# Tuning a minibinder against a Hyphomicrobiales host attachment protein

Target, a host attachment protein from Hyphomicrobiales (possibly one domain of it): MQEDIMRRETTWVVVADGARARILEALGVGAGLRQIENGTMAGSRDLASEIGSDRPGRSYESVGGQHHAVEPHTPVRESLERAFIEAVIDRLVEAKKAGQFDRLVFVAAPHALGAFRALAPEALQQKVVGTLDKDLTREPNEAIAEAVRAFAPV

Starting design, an 86-residue minibinder: MSKEEVLKLLRKVLEIAAKSEEFRKNPYLFRGIVKAFLREARKRGADEDELGAALFDAFLILKKNGFDEEELKKLLEKVAKEILEE

In silico complex, binder last:
Amino acid sequence: MQEDIMRRETTWVVVADGARARILEALGVGAGLRQIENGTMAGSRDLASEIGSDRPGRSYESVGGQHHAVEPHTPVRESLERAFIEAVIDRLVEAKKAGQFDRLVFVAAPHALGAFRALAPEALQQKVVGTLDKDLTREPNEAIAEAVRAFAPV
Amino acid sequence: MSKEEVLKLLRKVLEIAAKSEEFRKNPYLFRGIVKAFLREARKRGADEDELGAALFDAFLILKKNGFDEEELKKLLEKVAKEILEE
């Protein structure tokens, strides 16, 4: 039968962490998820390792007594994780402008979800119908579908 | 980190990333890197002239590494618009 007589809203499920993301489409209740074409995005973990390790010598022992170990909080790694989430956001903004989805579920490790909330434009955030703060980037589609069933027709 | 250190690190990140096949195949990563570092520098006090100079440096680094000039101009215009509108 002809499906184009009745338009369905398209729901995308994005699963992400600070270094990788997968974009999937919900196929309808009971039908699960399918990764979209070119739906895998990977950030450069080698860049983060090569640049962000600014840990000083080890000295663990100092003497003096006070150890203010200011652990070098490395802005490089945080900036690269934000850069990756910016890339995911830009891809989603362009897809929304092209009419490729109507609703979004965003599932991400806590730091990546926080970056999404801080960086995504309001127009994109208005399409979000659910979030989960879990890193499911390595899970099979069936496990992701189970996790998001409350928010998406899977 | 100071704004100057952030912008210096942006140049270093771009020099390394421009040689990566992964980065060259995904323009969203390049835009994300430039935007994230420019936002961080602005948060630390960089003004529009400093951000513009850093964006021009990013253009030169990527052009030197063989990225298409017309695509770079389009991406830089998008980044500049987004950063200035914030």
């Amino acid at each position: 039968m002809q499906e184009d007589i009745m338009r369905r809203e398209t729901t995308w499920v994005v699963v992400a962490d600070g270094a990788r993301a997968r974009i999937l489409e919900a196929l309808g209740v009971g039908a699960g998820l399918r990764q979209i074409e070119n739906g895998t995005m990977a950030g450069s973990r080698d860049l983060a390792s090569e640049i962000g390790s600014d840990r000083p010598g080890r000295s663990y022992e100092s003497v003096g007594g006070q150890h203010h170990a200011v652990e070098p909080h490395t802005p490089v790694r945080e900036s690269l994780e934000r850069a990756f989430i910016e890339a995911v956001i830009d891809r989603l903004v362009e897809a929304k402008k092209a009419g490729q989805f109507d609703r979004l579920v965003f599932v991400a490790a806590p730091h990546a979800l926080g970056a999404f909330r801080a960086l995504a434009p309001e127009a994109l955030q208005q399409k979000v119908v659910g979030t989960l703060d879990k890193d499911l980037t390595r899970e099979p589609n069936e496990a992701i579908a189970e996790a998001v069933r409350a928010f998406a027709p899977v | 980190m100071s704004k100057e250190e952030v912008l210096k690190l942006l140049r270093k990140v771009l020099e390394i990333a421009a040689k990566s096949e992964e980065f060259r195949k995904n323009p969203y990563l390049f835009r994300g890197i430039v935007k994230a570092f420019l936002r961080e520098a602005r948060k630390r006090g960089a003004d529009e002239d400093e951000l513009g100079a850093a964006l021009f440096d990013a253009f030169l680094i990527l052009k030197k590494n063989g990225f298409d000039e017309e695509e770079l101009k389009k991406l830089l215009e998008k980044v500049a618009k987004e950063i200035l509108e914030e």

The site was mostly helical. One part comprised the target's L47, E50 and I51, beside a strand and loop spanning M41 to S44. The other ran from P75 to E94, mixing nonpolar residues (V76, L80, A83, F84, A87) with charged ones (R82, E86, D90, R91, E94), with L119 nearby.

In the starting design, the binder's helix 1 lay against the target's L47, E50, I51 and V76. Its helix 3 followed the stretch from S79 to E94, where the binder's R31, K35 and R39 formed salt bridges with the target's acidic side chains.

All structures and binding effects here were computed, and none was tested experimentally. Each round mutated the best design so far and was compared with it.

## Round 1: A17F

The change was A17F, and the predicted effect was a looser hold on the target. A17, on the binder's helix 1, had rested against the target's L47. Phenylalanine kept that contact and also reached S44, so the loss was not explained by the contacts alone. A rigid ring may have been too bulky for a space that suited a methyl group. The starting design remained the best so far.

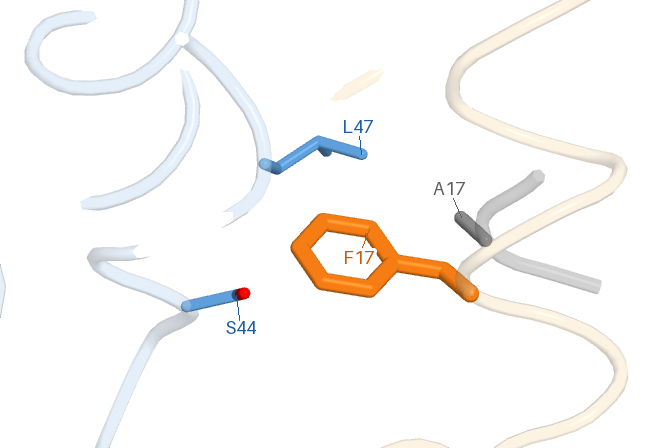
A17F beside the target's S44 and L47, with the old side chain in gray, the new one in orange and target residues in blue. Each close-up shows one of several predicted models, with close polar atoms joined by dashes; a bond that most other predictions lack is treated as absent in the text.

## Round 2: A36I

For the A36I variant, predicted affinity rose. Position 36, on the binder's helix 3, touched the target's R82 and A83 both before and after. Elsewhere, the binder's Y28 picked up the target's M41, while its I16 lost touch with E50.

Isoleucine offers more nonpolar surface than alanine, and it probably filled the space over A83 and the hydrocarbon stem of R82 more completely. A36I was carried forward.

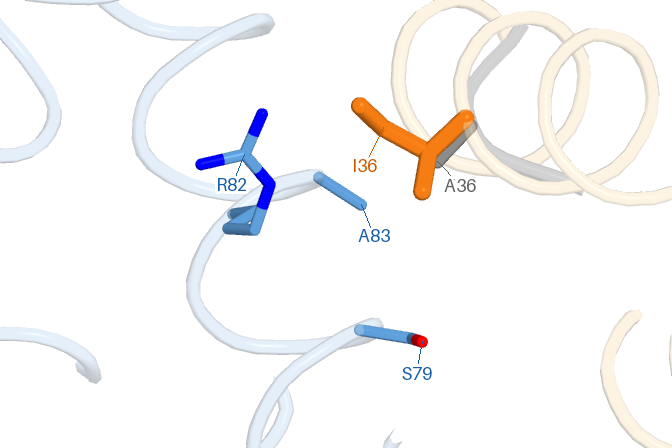
A36I with the target's S79, R82 and A83, the old binder overlaid on the new pose.

## Round 3: K12F

The K12F mutant came out as roughly affinity-neutral in the prediction. K12, on the binder's helix 1, had leaned on the target's I51 and hydrogen-bonded to its backbone. Phenylalanine gave up the hydrogen bond, stayed against I51 and extended to the target's D54 and R55. Either these changes offset each other or none mattered much. The mutation was not kept.

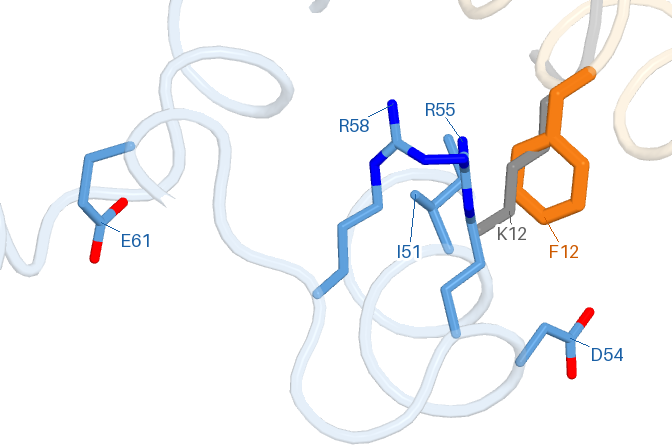
K12F near the target's I51, D54, R55, R58 and E61.

## Round 4: K12A

Applied to this binder, K12A gave predicted binding about equal to that of the best design so far. Alanine lost both the side-chain contact and the backbone hydrogen bond with the target's I51, and made no lasting contact in their place. With lysine, phenylalanine and alanine all faring alike, position 12 seemed to contribute little despite touching the target. K12 stayed.

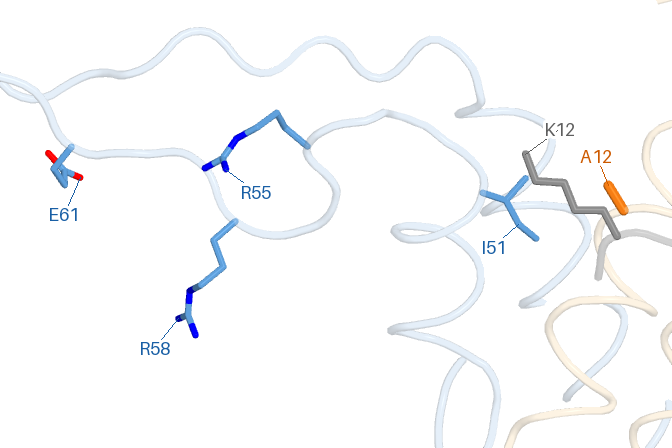
K12A near the target's I51, R55, R58 and E61.

## Round 5: I33L

With I33L, the modeled grip on the target loosened. Both side chains, on the binder's helix 3, sat against the target's A83. The differences appeared elsewhere: the binder's N26 lost a hydrogen bond to the backbone of the target's A42, and Y28 lost the target's M41, although I16 regained E50.

Leucine is the same size as isoleucine but branches one carbon farther from the backbone. That shape may have reseated the binder enough to disturb its contacts with the target's strand. I33 was retained.

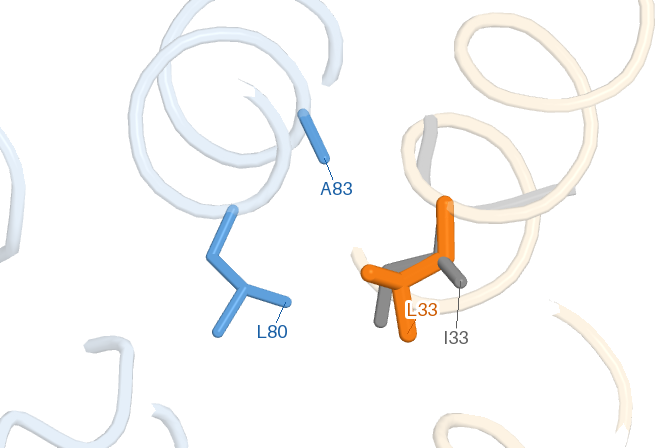
I33L beside the target's L80 and A83.

## Round 6: M1E and K8I

For the variant with M1E and K8I, predicted affinity stayed about level. The binder's M1, at its N-terminal tip, had only grazed the target's E71, P72 and H73, and glutamate merely brushed H73. Position 8, on helix 1, had no persistent target contact as lysine or isoleucine. The binder's I16 regained the target's E50, with no evident benefit. Both mutated positions seemed too peripheral to matter, and neither mutation was kept.

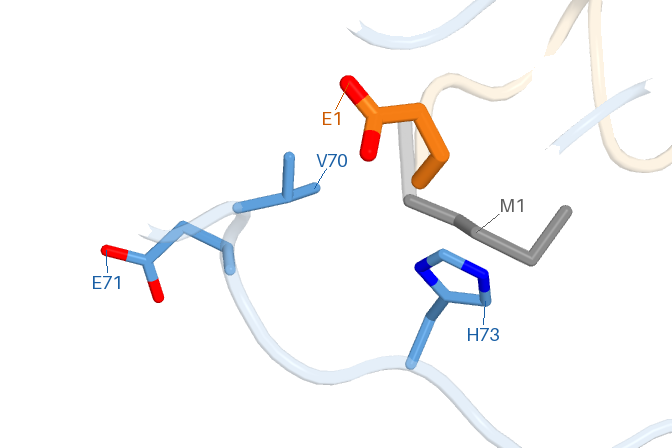
M1E near the target's V70, E71 and H73.

## Round 7: V13Y

The V13Y mutant was predicted to be strongly affinity-reducing. V13, on the binder's helix 1, had nestled against the target's I51. With tyrosine there, the binder could not be placed reliably on the target, so there were no trustworthy new contacts to read. A large ring with a polar tip probably did not fit this nonpolar spot. V13 stayed.

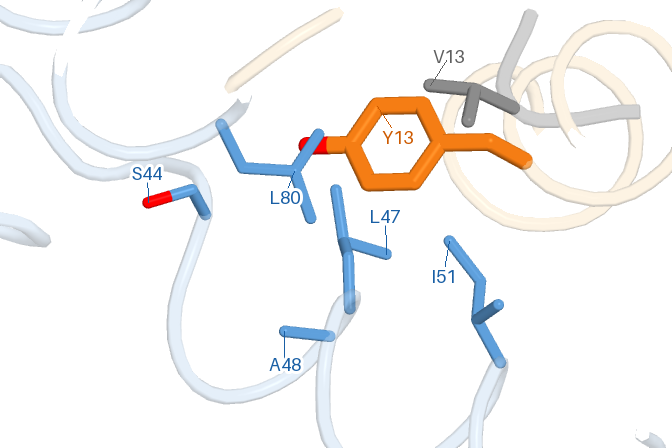
V13Y among the target's S44, L47, A48, I51 and L80.

## Round 8: Y28R

Introducing Y28R yielded a much looser binder in the prediction. Y28, on the binder's helix 3, had lain across the target's M41, A87, D90, R91 and E94, with a hydrogen bond to E94. The arginine variant had no dependable binding pose.

Arginine could in principle pair with the target's D90 or E94, but it would also bring positive charge near R91 and replace a broad ring with a flexible chain. The result suggested that covering this surface mattered more than matching its acids. The mutation was dropped.

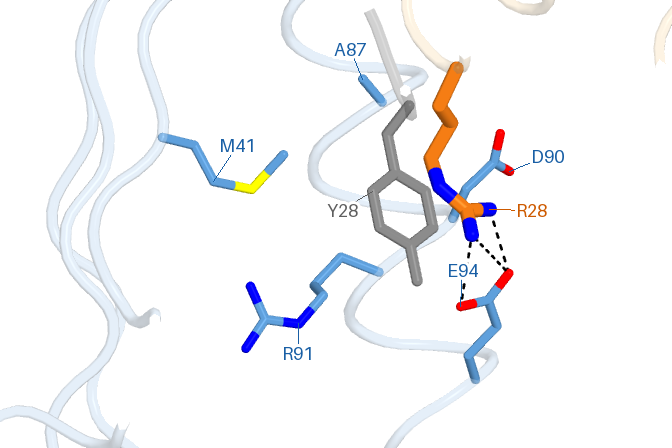
Y28R with the target's M41, A87, D90, R91 and E94.

## Round 9: K8E and I16A

The changes were K8E and I16A, and the predicted hold was neither appreciably tighter nor looser. Position 8 again made no lasting contact with the target. At position 16, also on the binder's helix 1, isoleucine had touched the target's L47, whereas alanine touched I51.

A large side chain therefore appeared dispensable at 16, although I16A was not tried alone and compensation by K8E could not be excluded. Neither mutation was carried forward.

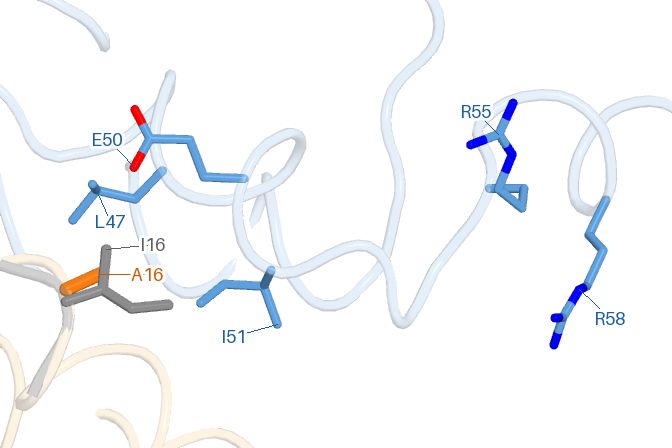
I16A near the target's L47, E50, I51, R55 and R58.

## Round 10: I16D

For the I16D variant, computed affinity fell. Like alanine, aspartate at the binder's position 16 traded the target's L47 for I51. The binder's I33 also gained a contact with the target's L80.

Since alanine had been tolerated, charge was a likelier cause than lost bulk. A carboxylate is costly to pull out of water against a nonpolar residue such as I51, and the target's nearby E50 may have repelled it. I16 stayed.

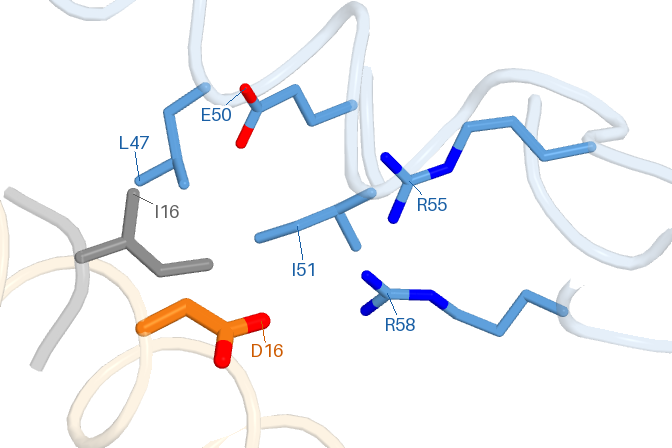
I16D near the target's L47, E50, I51, R55 and R58.

## Round 11: E5A

The model put the E5A mutant in the affinity-neutral class. Position 5, near the start of the binder's helix 1, had no sustained target contact as glutamate or alanine, so removing the charge apparently left the interface unaffected. The best design so far was still the one carrying A36I alone.

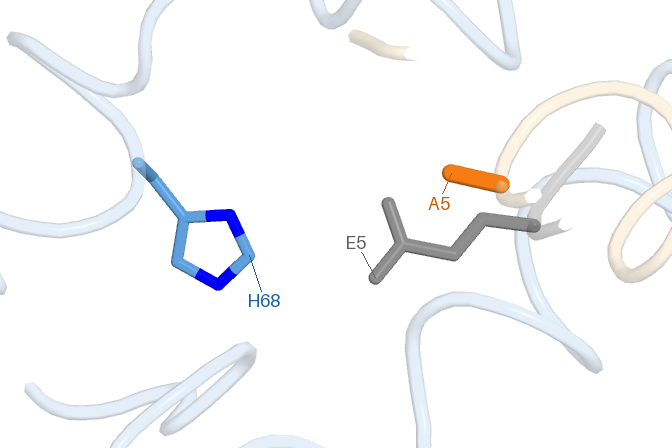
E5A with the target's H68.

## Round 12: Y28H

Y28H made this binder a far weaker predicted partner for the target. No reliable pose emerged to replace the one in which the binder's tyrosine spanned the target's M41, A87, D90, R91 and E94.

Histidine is aromatic and can form hydrogen bonds, but it is smaller and more polar than tyrosine. Together with the arginine result, this suggested that the position needed a broad, largely nonpolar ring over the target's A87 and the stems of its charged neighbors. The mutation was discarded.

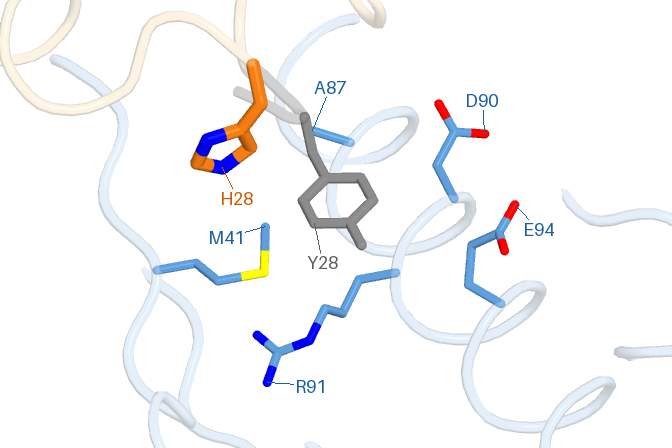
Y28H with the target's M41, A87, D90, R91 and E94.

## Round 13: E40D

The change was E40D, and the modeled hold on the target tightened. E40, on the binder's helix 3, had made no consistent target contact. Aspartate formed a hydrogen bond with the target's S79 and a salt bridge with its R82, and the binder's I36 gained a contact with the target's E86.

The charge was unchanged, which pointed to geometry. Being one methylene shorter and less flexible, aspartate probably held its carboxylate where both partners could meet it. E40D joined A36I in the best design so far.

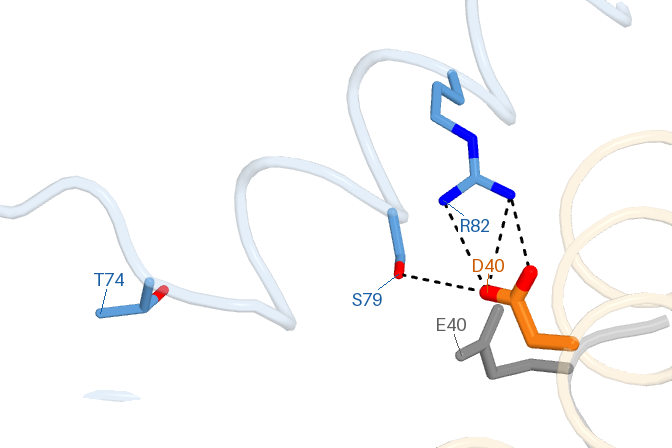
E40D near the target's T74, S79 and R82.

## Round 14: Y28F and R31Q

For the variant with Y28F and R31Q, both on the binder's helix 3, predicted affinity went up. Phenylalanine still covered the target's A87, D90, R91 and E94, but lost M41 and the hydrogen bond to E94. Glutamine exchanged arginine's salt bridges with the target's D90 and E94 for a hydrogen bond to D90. The binder's N26 also lost its hydrogen bond to the target's A42 backbone, and I33 lost A83.

These mostly lost contacts did not explain the gain. One possibility was that the hydroxyl and the charge had cost more to strip of water than their bonds repaid. Neither mutation was tried alone, so neither could be credited, but the tyrosine hydroxyl was evidently dispensable in this pairing. Both were carried forward.

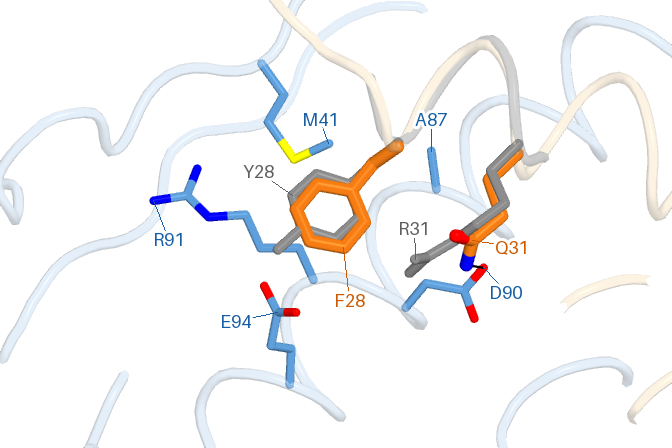
Y28F and R31Q with the target's M41, A87, D90, R91 and E94.

## Round 15: V13I and F23Y

The double mutant V13I, F23Y was predicted to be about affinity-neutral. Isoleucine at the binder's position 13 touched the target's I51 and L80, as valine did by this stage. On the binder's helix 2, tyrosine kept phenylalanine's contacts with the target's G43, S44 and L47 and added a hydrogen bond to the S44 backbone.

That bond may simply have replaced one to water. Position 13 seemed to have room for an extra carbon, though not for the tyrosine of round 7. Neither mutation was kept.

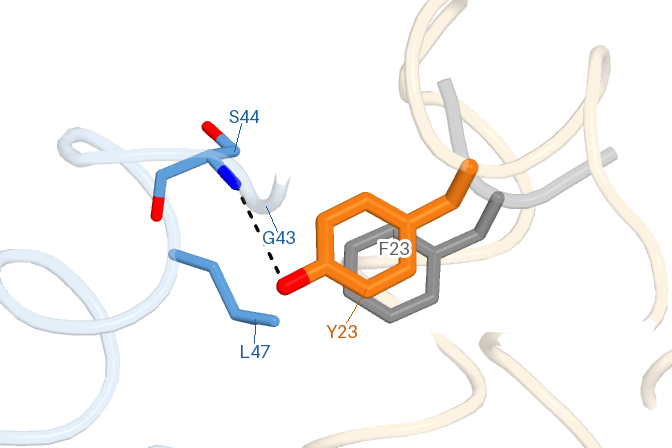
F23Y beside the target's G43, S44 and L47.

## Round 16: I16D and F28V

Applied together, I16D and F28V yielded a much looser predicted binder. The binder's I16 had been resting on the target's L47, E50 and I51, and F28 on A87, D90, R91 and E94. After mutation, the complex could not be modeled with confidence.

I16D had already hurt on its own in an earlier background, and valine, though nonpolar, was probably too small to replace the ring at 28. Their shares of the loss could not be separated, and both were dropped.

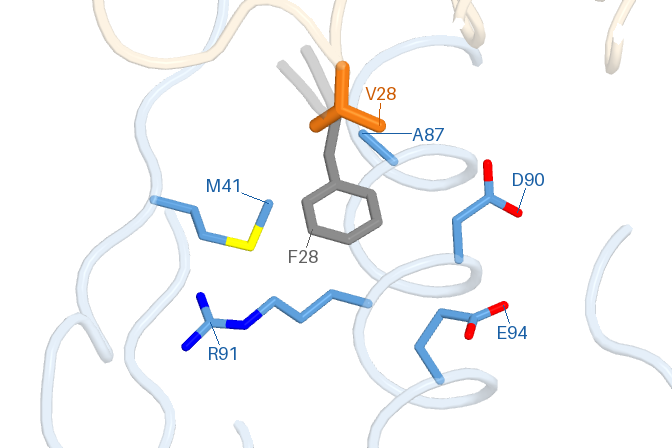
F28V with the target's M41, A87, D90, R91 and E94.

## The best design and what the target favored

The best design overall came from round 14 and carried Y28F, R31Q, A36I and E40D, all on helix 3. It was predicted to bind far better than the starting design, with a confidently modeled interface.

Final sequence: MSKEEVLKLLRKVLEIAAKSEEFRKNPFLFQGIVKIFLRDARKRGADEDELGAALFDAFLILKKNGFDEEELKKLLEKVAKEILEE

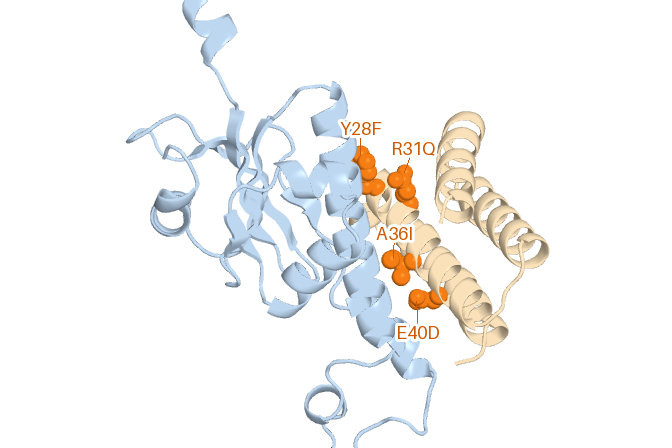
The final complex, with the target in pale blue, the binder in pale orange and side chains that differ from the start as orange spheres.

The predictions favored a binder anchored by helix 3. They called for a broad, mostly nonpolar ring at 28 over the target's A87 to E94 patch, with phenylalanine paired with glutamine at 31 doing best. They preferred isoleucine to leucine at 33, isoleucine to alanine at 36, and a short acid at 40 facing the target's S79 and R82. The binder's K35 and R39 formed salt bridges with the target's E86, while L9, L29 and F37 met its V76, F84 and L80, but these positions were never varied.

Around the target's L47 and I51, the predictions favored compact nonpolar residues: valine or isoleucine at the binder's 13, isoleucine or possibly alanine at 16, and alanine at 17, with an aromatic ring at 23. The changes tried at 1, 5, 8 and 12 made little difference. The choices to avoid were bulky rings at 13 or 17, an acid at 16, and arginine, histidine or probably a small side chain at 28.